Client: What is the target, and where on it are we working?

Consultant: It is a DUF4325 domain-containing protein from Bacteroides, and the chain here may be only one domain of it. The site combines the strand near its start, around Asn3 to Leu6, with helical residues such as Asp9, Leu22, Lys25, Ile26 and Glu29. It therefore offers greasy patches beside both acidic and basic groups. All of this is computed: the structures are predicted, and the verdicts on binding come from scoring the interfaces in them, not from any measurement. Whether any design really binds is unknown.

Client: Here are the two chains. The binder is a nanobody, numbered straight along the sequence rather than by an antibody scheme.

Target sequence: MKNVVLLKDILKDNQYPEAGVLLFKIAKEAIDNGETLILNMCEVESVPTVFMNTSFGELIASYGVEKTKKVFLFKSITKAQVQRIRKYFADYENIVMKKD

Starting nanobody: QVQLQESGGGLVQAGGSLRLSCAASGSGFSIYYAGWYRQAPGKQRELVAHSYSSGSTSYADSVKGRFTISRDNAKNTVYLQMNSLKPEDTAVYYCNAILRSSSGTFRVYWGQGTQVTVSS

Folding the sequences together gives this model.
């Protein structure tokens, strides 16, 4: 069964920290069930760091980088957004390594 | 098209109880996640209780043992039973729901809020 999130809908009605927590909640269940989640980026211009902290960051803290990368299938994403998200994951890994 | 309607708020004396309800209008959806949030004047909105479709529930420390989240999937309704109310519980309470359509699309909804006032 397909799992789809229209990210614009989450961002429309929520402050960025809360929007990230909502995405975390959906993705957590998908990871726990061994499923993937289509994250549709249509009409999303930017993804603020505070949103990524409460979504991707919390998922990485809970499941690690690899499961977090694997749960998402991005749709309608721009090259700039791909680079920003890749940088976020790389920066997160550097922060964790320095704390170790 | 889908709307969340909260009810059950009001004025109650400390030590009293209230039951909040949040009804999702429409059909063709299941409740994937439901949560109750509250916001007191001058404070940020905070999570009070939430429930996943798996049956997993969690509560803020400040309400554990006093509040119970439950749901009736047949009525697409989520409840918050609030017992042993304290003046510190005074806030606008918001329902938040993540609904999953039969096609597998998730949509997020917020209610307009219901005032809860606990007098000392």
């Amino acid at each position: 069964m397909k799992n789809v999130v229209l990210l614009k809908d989450i961002l429309k009605d929520n402050q960025y920290p809360e929007a990230g927590v909502l995405l975390f909640k959906i993705a957590k269940e998908a990871i726990d069930n061994g499923e993937t989640l289509i994250l549709n980026m249509c009409e999303v211009e930017s993804v603020p760091t505070v949103f990524m902290n409460t979504s991707f960051g919390e998922l990485i803290a809970s499941y690690g980088v690899e499961k977090t990368k694997k749960v998402f299938l991005f749709k309608s994403i721009t090259k700039a957004q791909v680079q920003r998200i890749r940088k976020y994951f790389a920066d997160y890994e550097n922060i964790v390594m320095k704390k170790d | 098209q889908v709307q969340l309607q909260e009810s059950g708020g009001g004025l109650v004396q400390a030590g009293g109880s209230l039951r909040l309800s949040c009804a999702a209008s429409g059909s063709g959806f299941s409740i994937y996640y439901a949560g109750w949030y509250r916001q007191a004047p001058g404070k940020q909105r905070e999570l009070v209780a939430h429930s996943y479709s798996s049956g997993s529930t969690s509560y803020a420390d400040s309400v554990k043992g006093r509040f119970t989240i439950s749901r009736d999937n047949a009525k697409n309704t989520v409840y918050l039973q609030m017992n042993s109310l304290k003046p510190e519980d005074t806030a606008v309470y918001y329902c938040n729901a993540i609904l999953r359509s039969s096609s597998g699309t998730f949509r997020v909804y917020w209610g307009q809020g219901t005032q809860v006032t606990v007098s000392s």

Consultant: One caution about that start. The predictions do not settle on a way for it to sit on the target, so no contact of its side chains can be trusted. Until a dependable pose appears, reasons rest on general chemistry alone.

Client: The first step is Arg100 to Pro, in CDR3. How does it fare?

Consultant: It is predicted to weaken binding, so Arg100 stays. The mutation swaps a long, positively charged side chain for a small, rigid one. Losing the charge may matter, but with no reliable pose before or after, the contacts cannot confirm it.

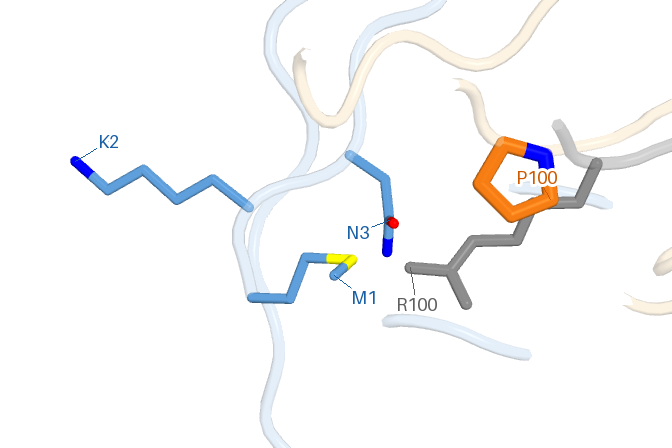
Arg100 to Pro in close-up, with the old side chain gray, the new one orange and the target's Met1, Lys2 and Asn3 blue. Only one of the repeated predictions is pictured each time, with dashes for its possible hydrogen bonds; the text counts only contacts that most of the models share.

Client: Next, Tyr52 to Phe in CDR2, which removes only a hydroxyl.

Consultant: Predicted affinity is essentially unchanged, and Tyr52 is kept. The ring remains, so the hydroxyl may contribute little here. Neither version has a dependable placement to check that against.

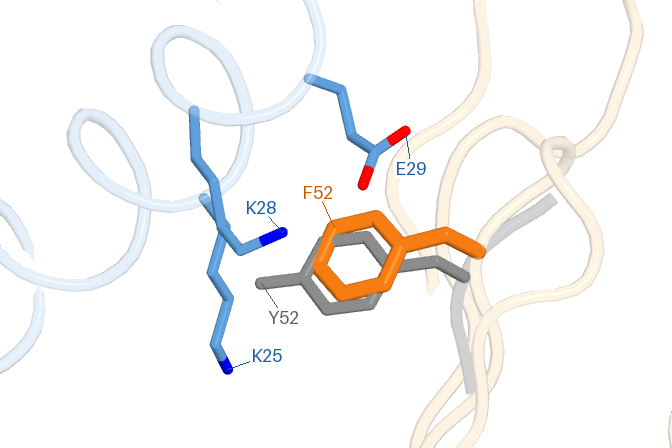
Tyr52 to Phe, shown near the target's Lys25, Lys28 and Glu29.

Client: The following step does the reverse in CDR3: Phe106 to Tyr adds a hydroxyl.

Consultant: This one is computed to be unfavorable, and Phe106 remains in the working design. A polar group on a ring that would rather be buried could carry a cost. That is an inference from polarity, as the pose is still unresolved.

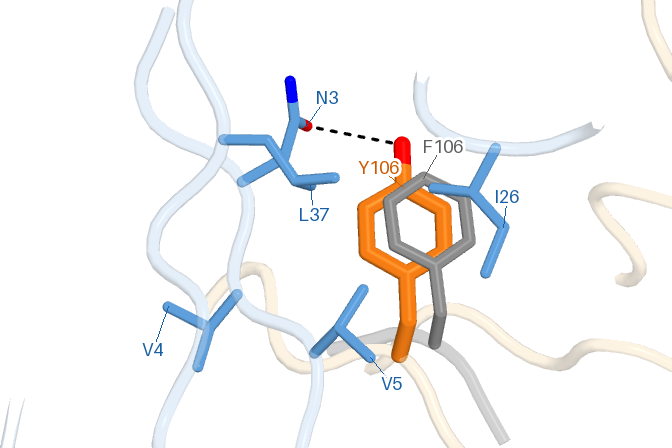
Phe106 to Tyr, with the target's Asn3, Val4, Val5, Ile26 and Leu37.

Client: Then Ile98 to Leu, also in CDR3. Both are greasy and equal in size.

Consultant: Even so, the mutation is expected to reduce affinity, and Ile98 stays. The two side chains differ only in where they branch, so shape may count at this position. No trustworthy contacts exist on either side of the change to explain it.

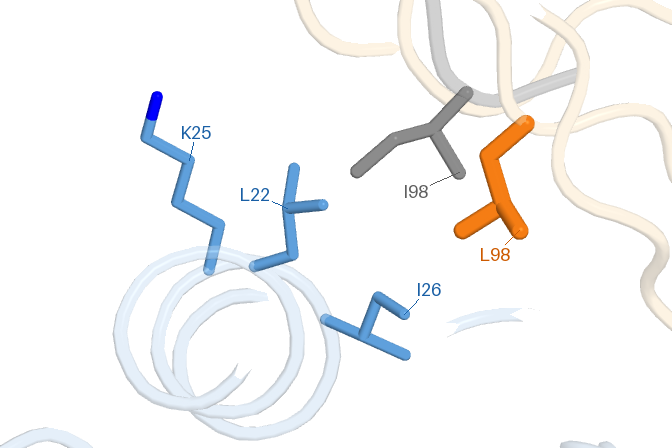
Ile98 to Leu, beside the target's Leu22, Lys25 and Ile26.

Client: At the same position, what about Ile98 to Asp?

Consultant: The modelled interaction gets weaker again, and the working design does not change. Here a greasy side chain becomes a negatively charged one, which is likely to suit a nonpolar environment poorly. The predictions still give no firm position for either residue.

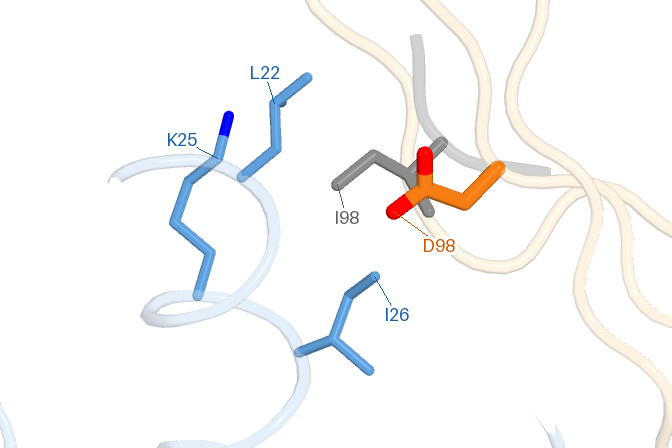
Ile98 to Asp, beside the target's Leu22, Lys25 and Ile26.

Client: Now Gly104 to Trp, replacing the smallest residue in CDR3 with the largest.

Consultant: Predicted affinity is lower, so the glycine is retained. Sheer bulk is the plausible problem, since glycine has no side chain to accommodate. Which neighbors the tryptophan might crowd cannot be said without a settled pose.

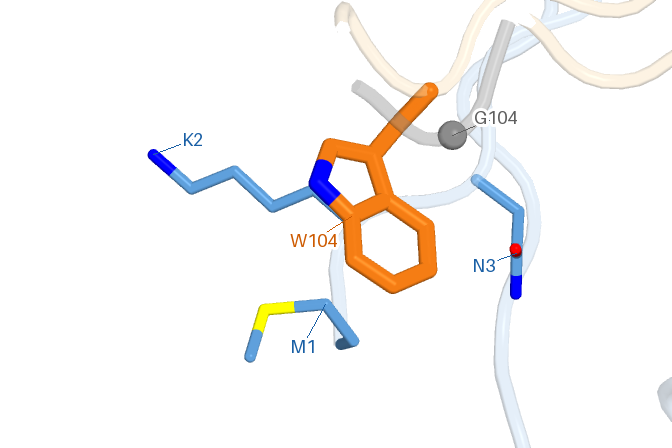
Gly104 to Trp, with the target's Met1, Lys2 and Asn3.

Client: This step pairs two CDR3 mutations, Ile98 to Ala and Arg107 to Tyr.

Consultant: Together they are predicted to leave binding about where it was, and neither is carried forward. Alanine trims a greasy side chain, while tyrosine trades a positive charge for an aromatic ring. One could offset the other, or both could be neutral; the pair cannot tell us, and there are no dependable contacts to consult.

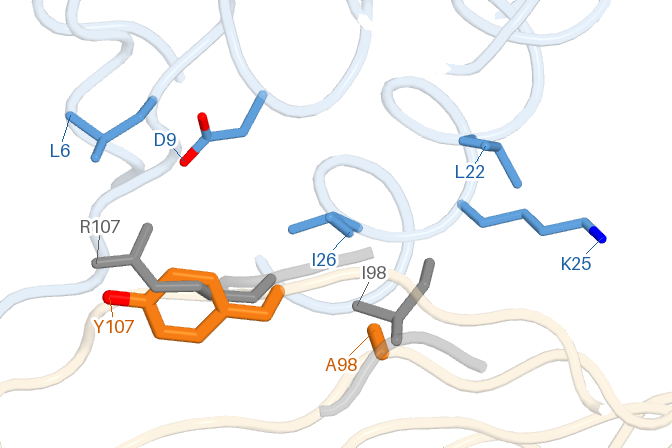
Ile98 to Ala and Arg107 to Tyr, with the target's Leu6, Asp9, Leu22, Lys25 and Ile26.

Client: Another pair: Tyr33 to Trp in CDR1 and Phe106 to Ser in CDR3.

Consultant: The combination is computed to be unfavorable, and both original residues stay. It enlarges one aromatic side chain and reduces another to a small polar one. Losing the ring at 106 is a reasonable suspect, but the two changes are not separated and the pose remains uncertain.

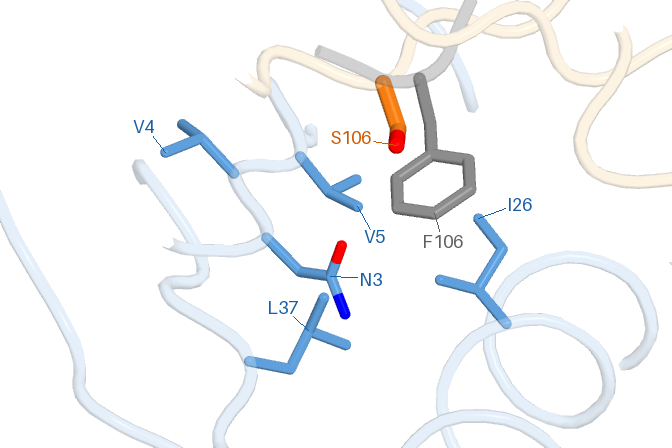
Phe106 to Ser, with the target's Asn3, Val4, Val5, Ile26 and Leu37.

Client: Next come Ser54 to Asp in CDR2 and, once more, Phe106 to Tyr.

Consultant: The pair is expected to reduce affinity, so the working design stands. Phe106 to Tyr was already unfavorable by itself, which may account for the result. What the new negative charge at 54 does remains unknown, because no contacts are resolved.

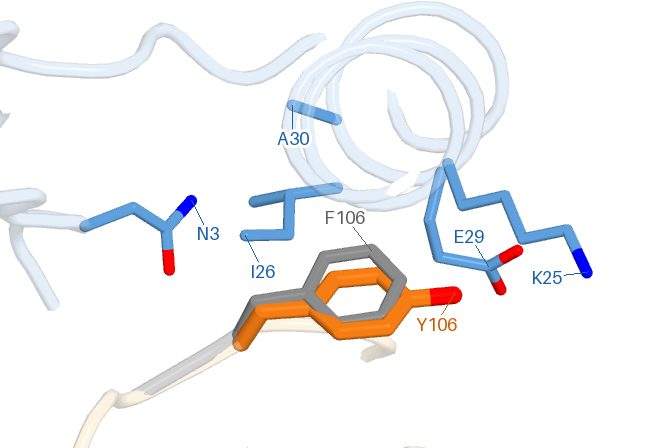
Phe106 to Tyr with the old binder laid onto the new pose, near the target's Asn3, Lys25, Ile26, Glu29 and Ala30.

Client: And Phe106 to Tyr combined with Arg107 to Lys?

Consultant: Predicted affinity falls here too, and neither mutation is kept. Arginine to lysine preserves the positive charge, so it is a mild change on paper. Tyrosine at 106 again matches the earlier loss, but the lysine's own share cannot be read from this pair or from any contact.

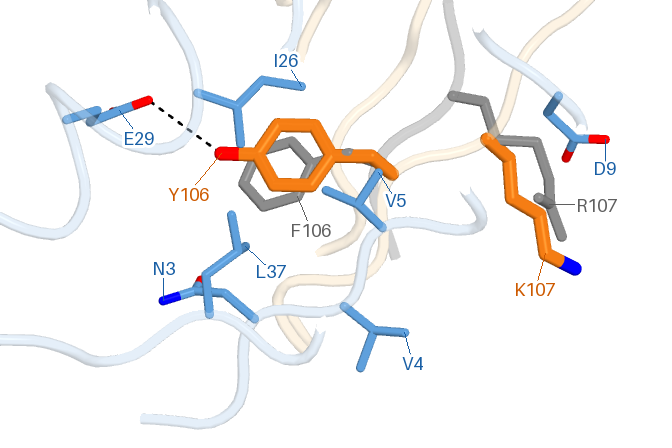
Phe106 to Tyr and Arg107 to Lys, with the target's Asn3, Val4, Val5, Asp9, Ile26, Glu29 and Leu37.

Client: Back to position 100, this time Arg100 to Asp.

Consultant: It is predicted to weaken binding, and Arg100 stays. The mutation reverses the charge, whereas proline merely removed it; both are unfavorable. A positive side chain may therefore be useful here, though no modelled contact yet shows what it would meet.

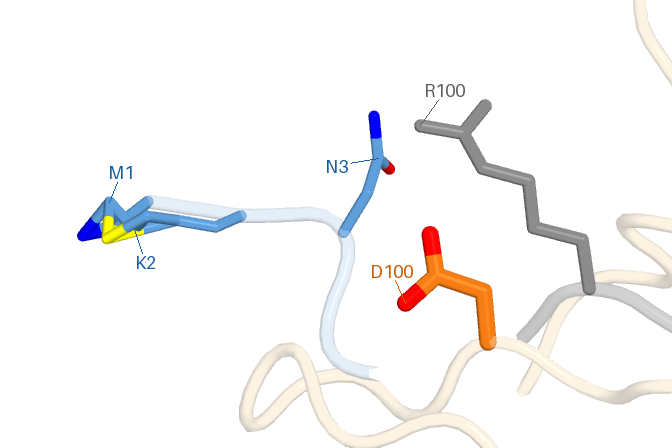
Arg100 to Asp, with the target's Met1, Lys2 and Asn3.

Client: At the start of CDR3, Asn96 to Ser.

Consultant: The modelled interaction becomes weaker, so Asn96 is retained. Serine is also polar but smaller, and the lost size could matter. With both versions lacking a reliable placement, that is only a possibility.

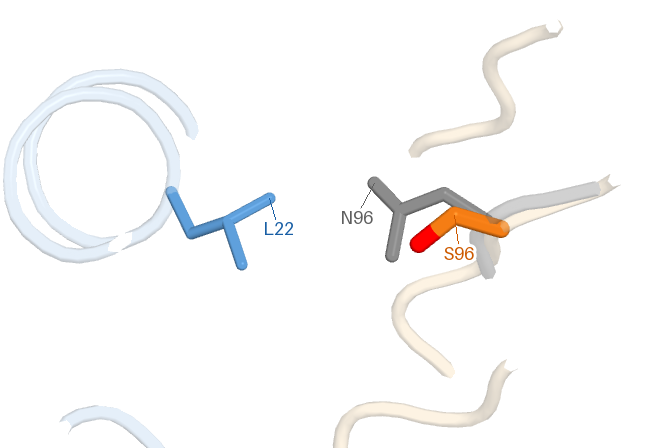
Asn96 to Ser, near the target's Leu22.

Client: Position 106 again, now Phe106 to Trp.

Consultant: This mutation is predicted to strengthen binding by a large margin, and it joins the working design. A confident pose now appears. Trp106 packs against the target's Asn3, Val5, Ile26 and Glu29 and hydrogen-bonds to Asn3, while its backbone pairs with that of Val4. Phe106 had no dependable contacts to compare. The likely advantage is tryptophan's broad aromatic surface, which neither tyrosine nor serine supplies.

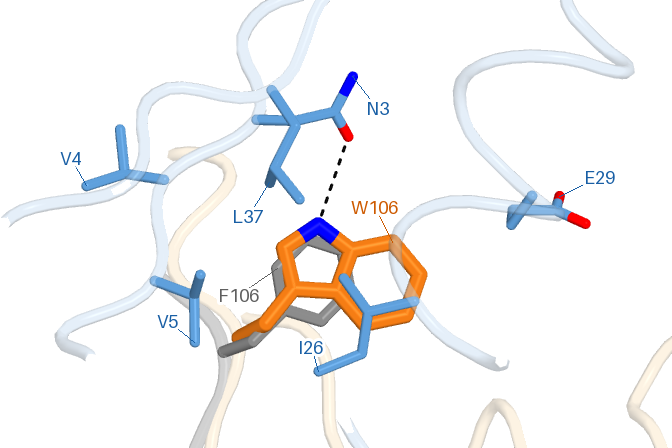
Phe106 to Trp, with the target's Asn3, Val4, Val5, Ile26, Glu29 and Leu37.

Client: With Trp106 in place, the next step pairs Tyr33 to Phe with Tyr52 to His.

Consultant: Together they are computed to be unfavorable, and both tyrosines stay. Before the change, each packs on the target's Lys25. Phe33 keeps that contact; His52 gives it up for a hydrogen bond to Glu29. The binder's His50 moves onto Lys25, while Trp106 loses its packing on Asn3. That last loss may contribute, but blame cannot be divided between the two mutations.

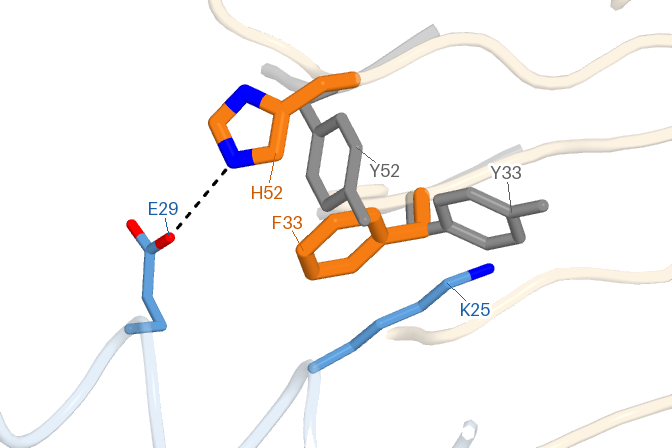
Tyr33 to Phe and Tyr52 to His, with the target's Lys25 and Glu29.

Client: Then Tyr32 to Phe in CDR1.

Consultant: Predicted affinity is higher, and Phe32 is carried forward. Tyr32 both packs on and hydrogen-bonds to the target's Glu29. Phe32 surrenders the hydrogen bond but packs on Lys25 as well as Glu29. A plausible reading is that the extra packing outweighs the lost polar contact.

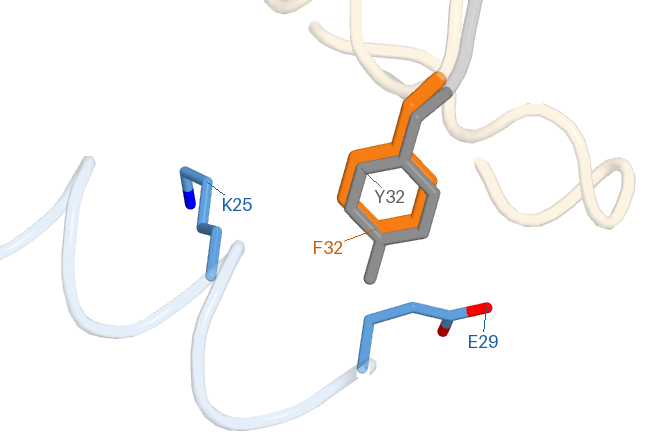
Tyr32 to Phe, with the target's Lys25 and Glu29.

Client: Next, two neighbors in CDR3 change together: Thr105 to Leu and Arg107 to Lys.

Consultant: The pair is expected to enhance affinity, and both mutations enter the working design. Thr105 makes only slight contact with the target's Val4, whereas Leu105 packs against it. Lys107 keeps the salt bridge Arg107 had with Asp9. Elsewhere, Val108 gains packing on Ile10, but Phe32 leaves Lys25, and the salt bridges from Arg45 to Glu18 and Arg100 to Glu35 disappear. Greasy contact at Val4 is a likely benefit, though the two mutations are not tested apart.

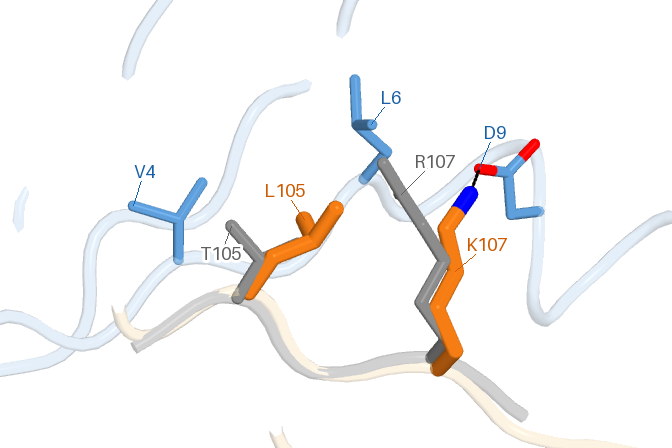
Thr105 to Leu and Arg107 to Lys, with the target's Val4, Leu6 and Asp9.

Client: Gly104 returns, this time as Gly104 to Met.

Consultant: That is predicted to weaken binding, so glycine stays. Its backbone hydrogen bond to the backbone of Val4 survives, and Met104 adds packing on the target's Met1 and Asn3. There are other gains: Arg45 bridges to Glu18, Tyr52 hydrogen-bonds to Lys25, and Trp110 packs on Asn14. Yet Arg100 loses its hydrogen bonds to Asn3 and to the backbone of Lys2. The added bulk may be what disturbs Arg100.

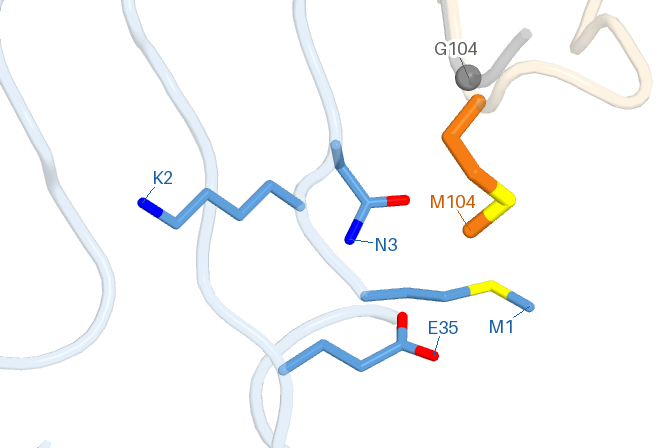
Gly104 to Met, with the target's Met1, Lys2, Asn3 and Glu35.

Client: Now Tyr33 alone, changed to Ser.

Consultant: The modelled interaction gets far weaker, and Tyr33 is kept. Its ring packs on the target's Lys25; Ser33 only grazes Glu29, and the whole pose shifts. Ile98 leaves Leu22, Arg100 drops its hydrogen bond to the backbone of Lys2, and Lys107 loses its salt bridge with Asp9. New contacts from Tyr37 and His50 to Lys25, and from Tyr52 to Lys28, do not make up for this. Serine is probably too small to replace the aromatic surface.

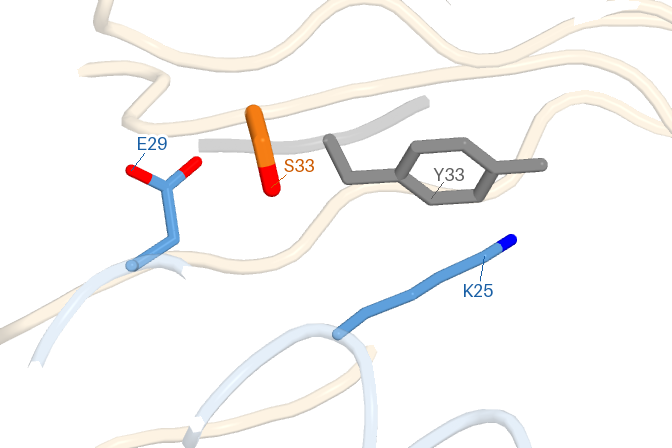
Tyr33 to Ser, with the target's Lys25 and Glu29.

Client: And Phe32 back to Tyr, together with Asn96 to Phe?

Consultant: The pair is computed to be strongly unfavorable, and neither is adopted. Phe32 packs on the target's Glu29, and Asn96 only brushes Leu22. After the change, the predictions no longer settle on a pose, so no new contacts can be described. Restoring the hydroxyl at 32 fits the earlier preference for Phe, but the bulky ring at 96 could be equally responsible.

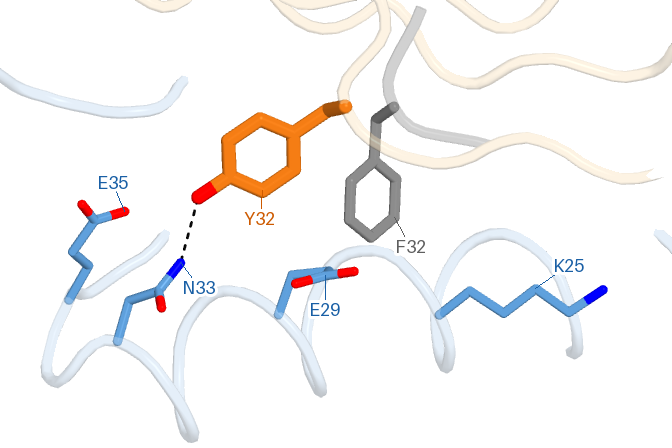
Phe32 to Tyr, with the target's Lys25, Glu29, Asn33 and Glu35.

Client: Which design is best overall, then?

Consultant: It is the working design carrying Phe32, Leu105, Trp106 and Lys107. It is predicted to bind far better than the start, with a confident interface.

Best design: QVQLQESGGGLVQAGGSLRLSCAASGSGFSIFYAGWYRQAPGKQRELVAHSYSSGSTSYADSVKGRFTISRDNAKNTVYLQMNSLKPEDTAVYYCNAILRSSSGLWKVYWGQGTQVTVSS

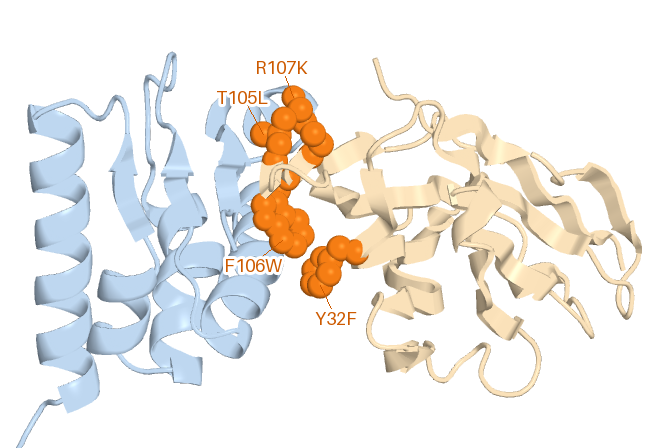
The whole complex, with the target pale blue, the binder pale orange and the side chains that differ from the start as orange spheres.

Client: What does this target want from a binder?

Consultant: The predictions favor a CDR3 centered on a large aromatic at 106. Trp106 spans the target's Asn3, Val5, Ile26 and Glu29, while Phe, Tyr and the paired Ser variant all do less well. Beside it, Leu105 offers greasy contact to Val4 and Lys107 a positive charge to Asp9, though their gain was seen only jointly.

Client: And around that center?

Consultant: Keep Ile98, which packs on Leu22, Lys25 and Ile26; Leu and Asp are each unfavorable there, although the Ala test was neutral in a pair. Keep Arg100 for its hydrogen bonds to Asn3 and the backbone of Lys2, since Pro and Asp both lower predicted affinity. Gly104 should stay small: Trp and Met are both unfavorable. In CDR1, an aromatic at 33 suits Lys25, and Phe at 32 suits Glu29.

Client: What should be avoided?

Consultant: Avoid a small polar residue at 33, bulk at 104, and loss of the positive charge at 100. Asn96 is best left alone: Ser is unfavorable by itself, though the Phe result is clouded by its partner. Position 52 tolerates Phe, while His remains unresolved because it came with another mutation. Treat the lessons from before the pose settled as the more tentative ones.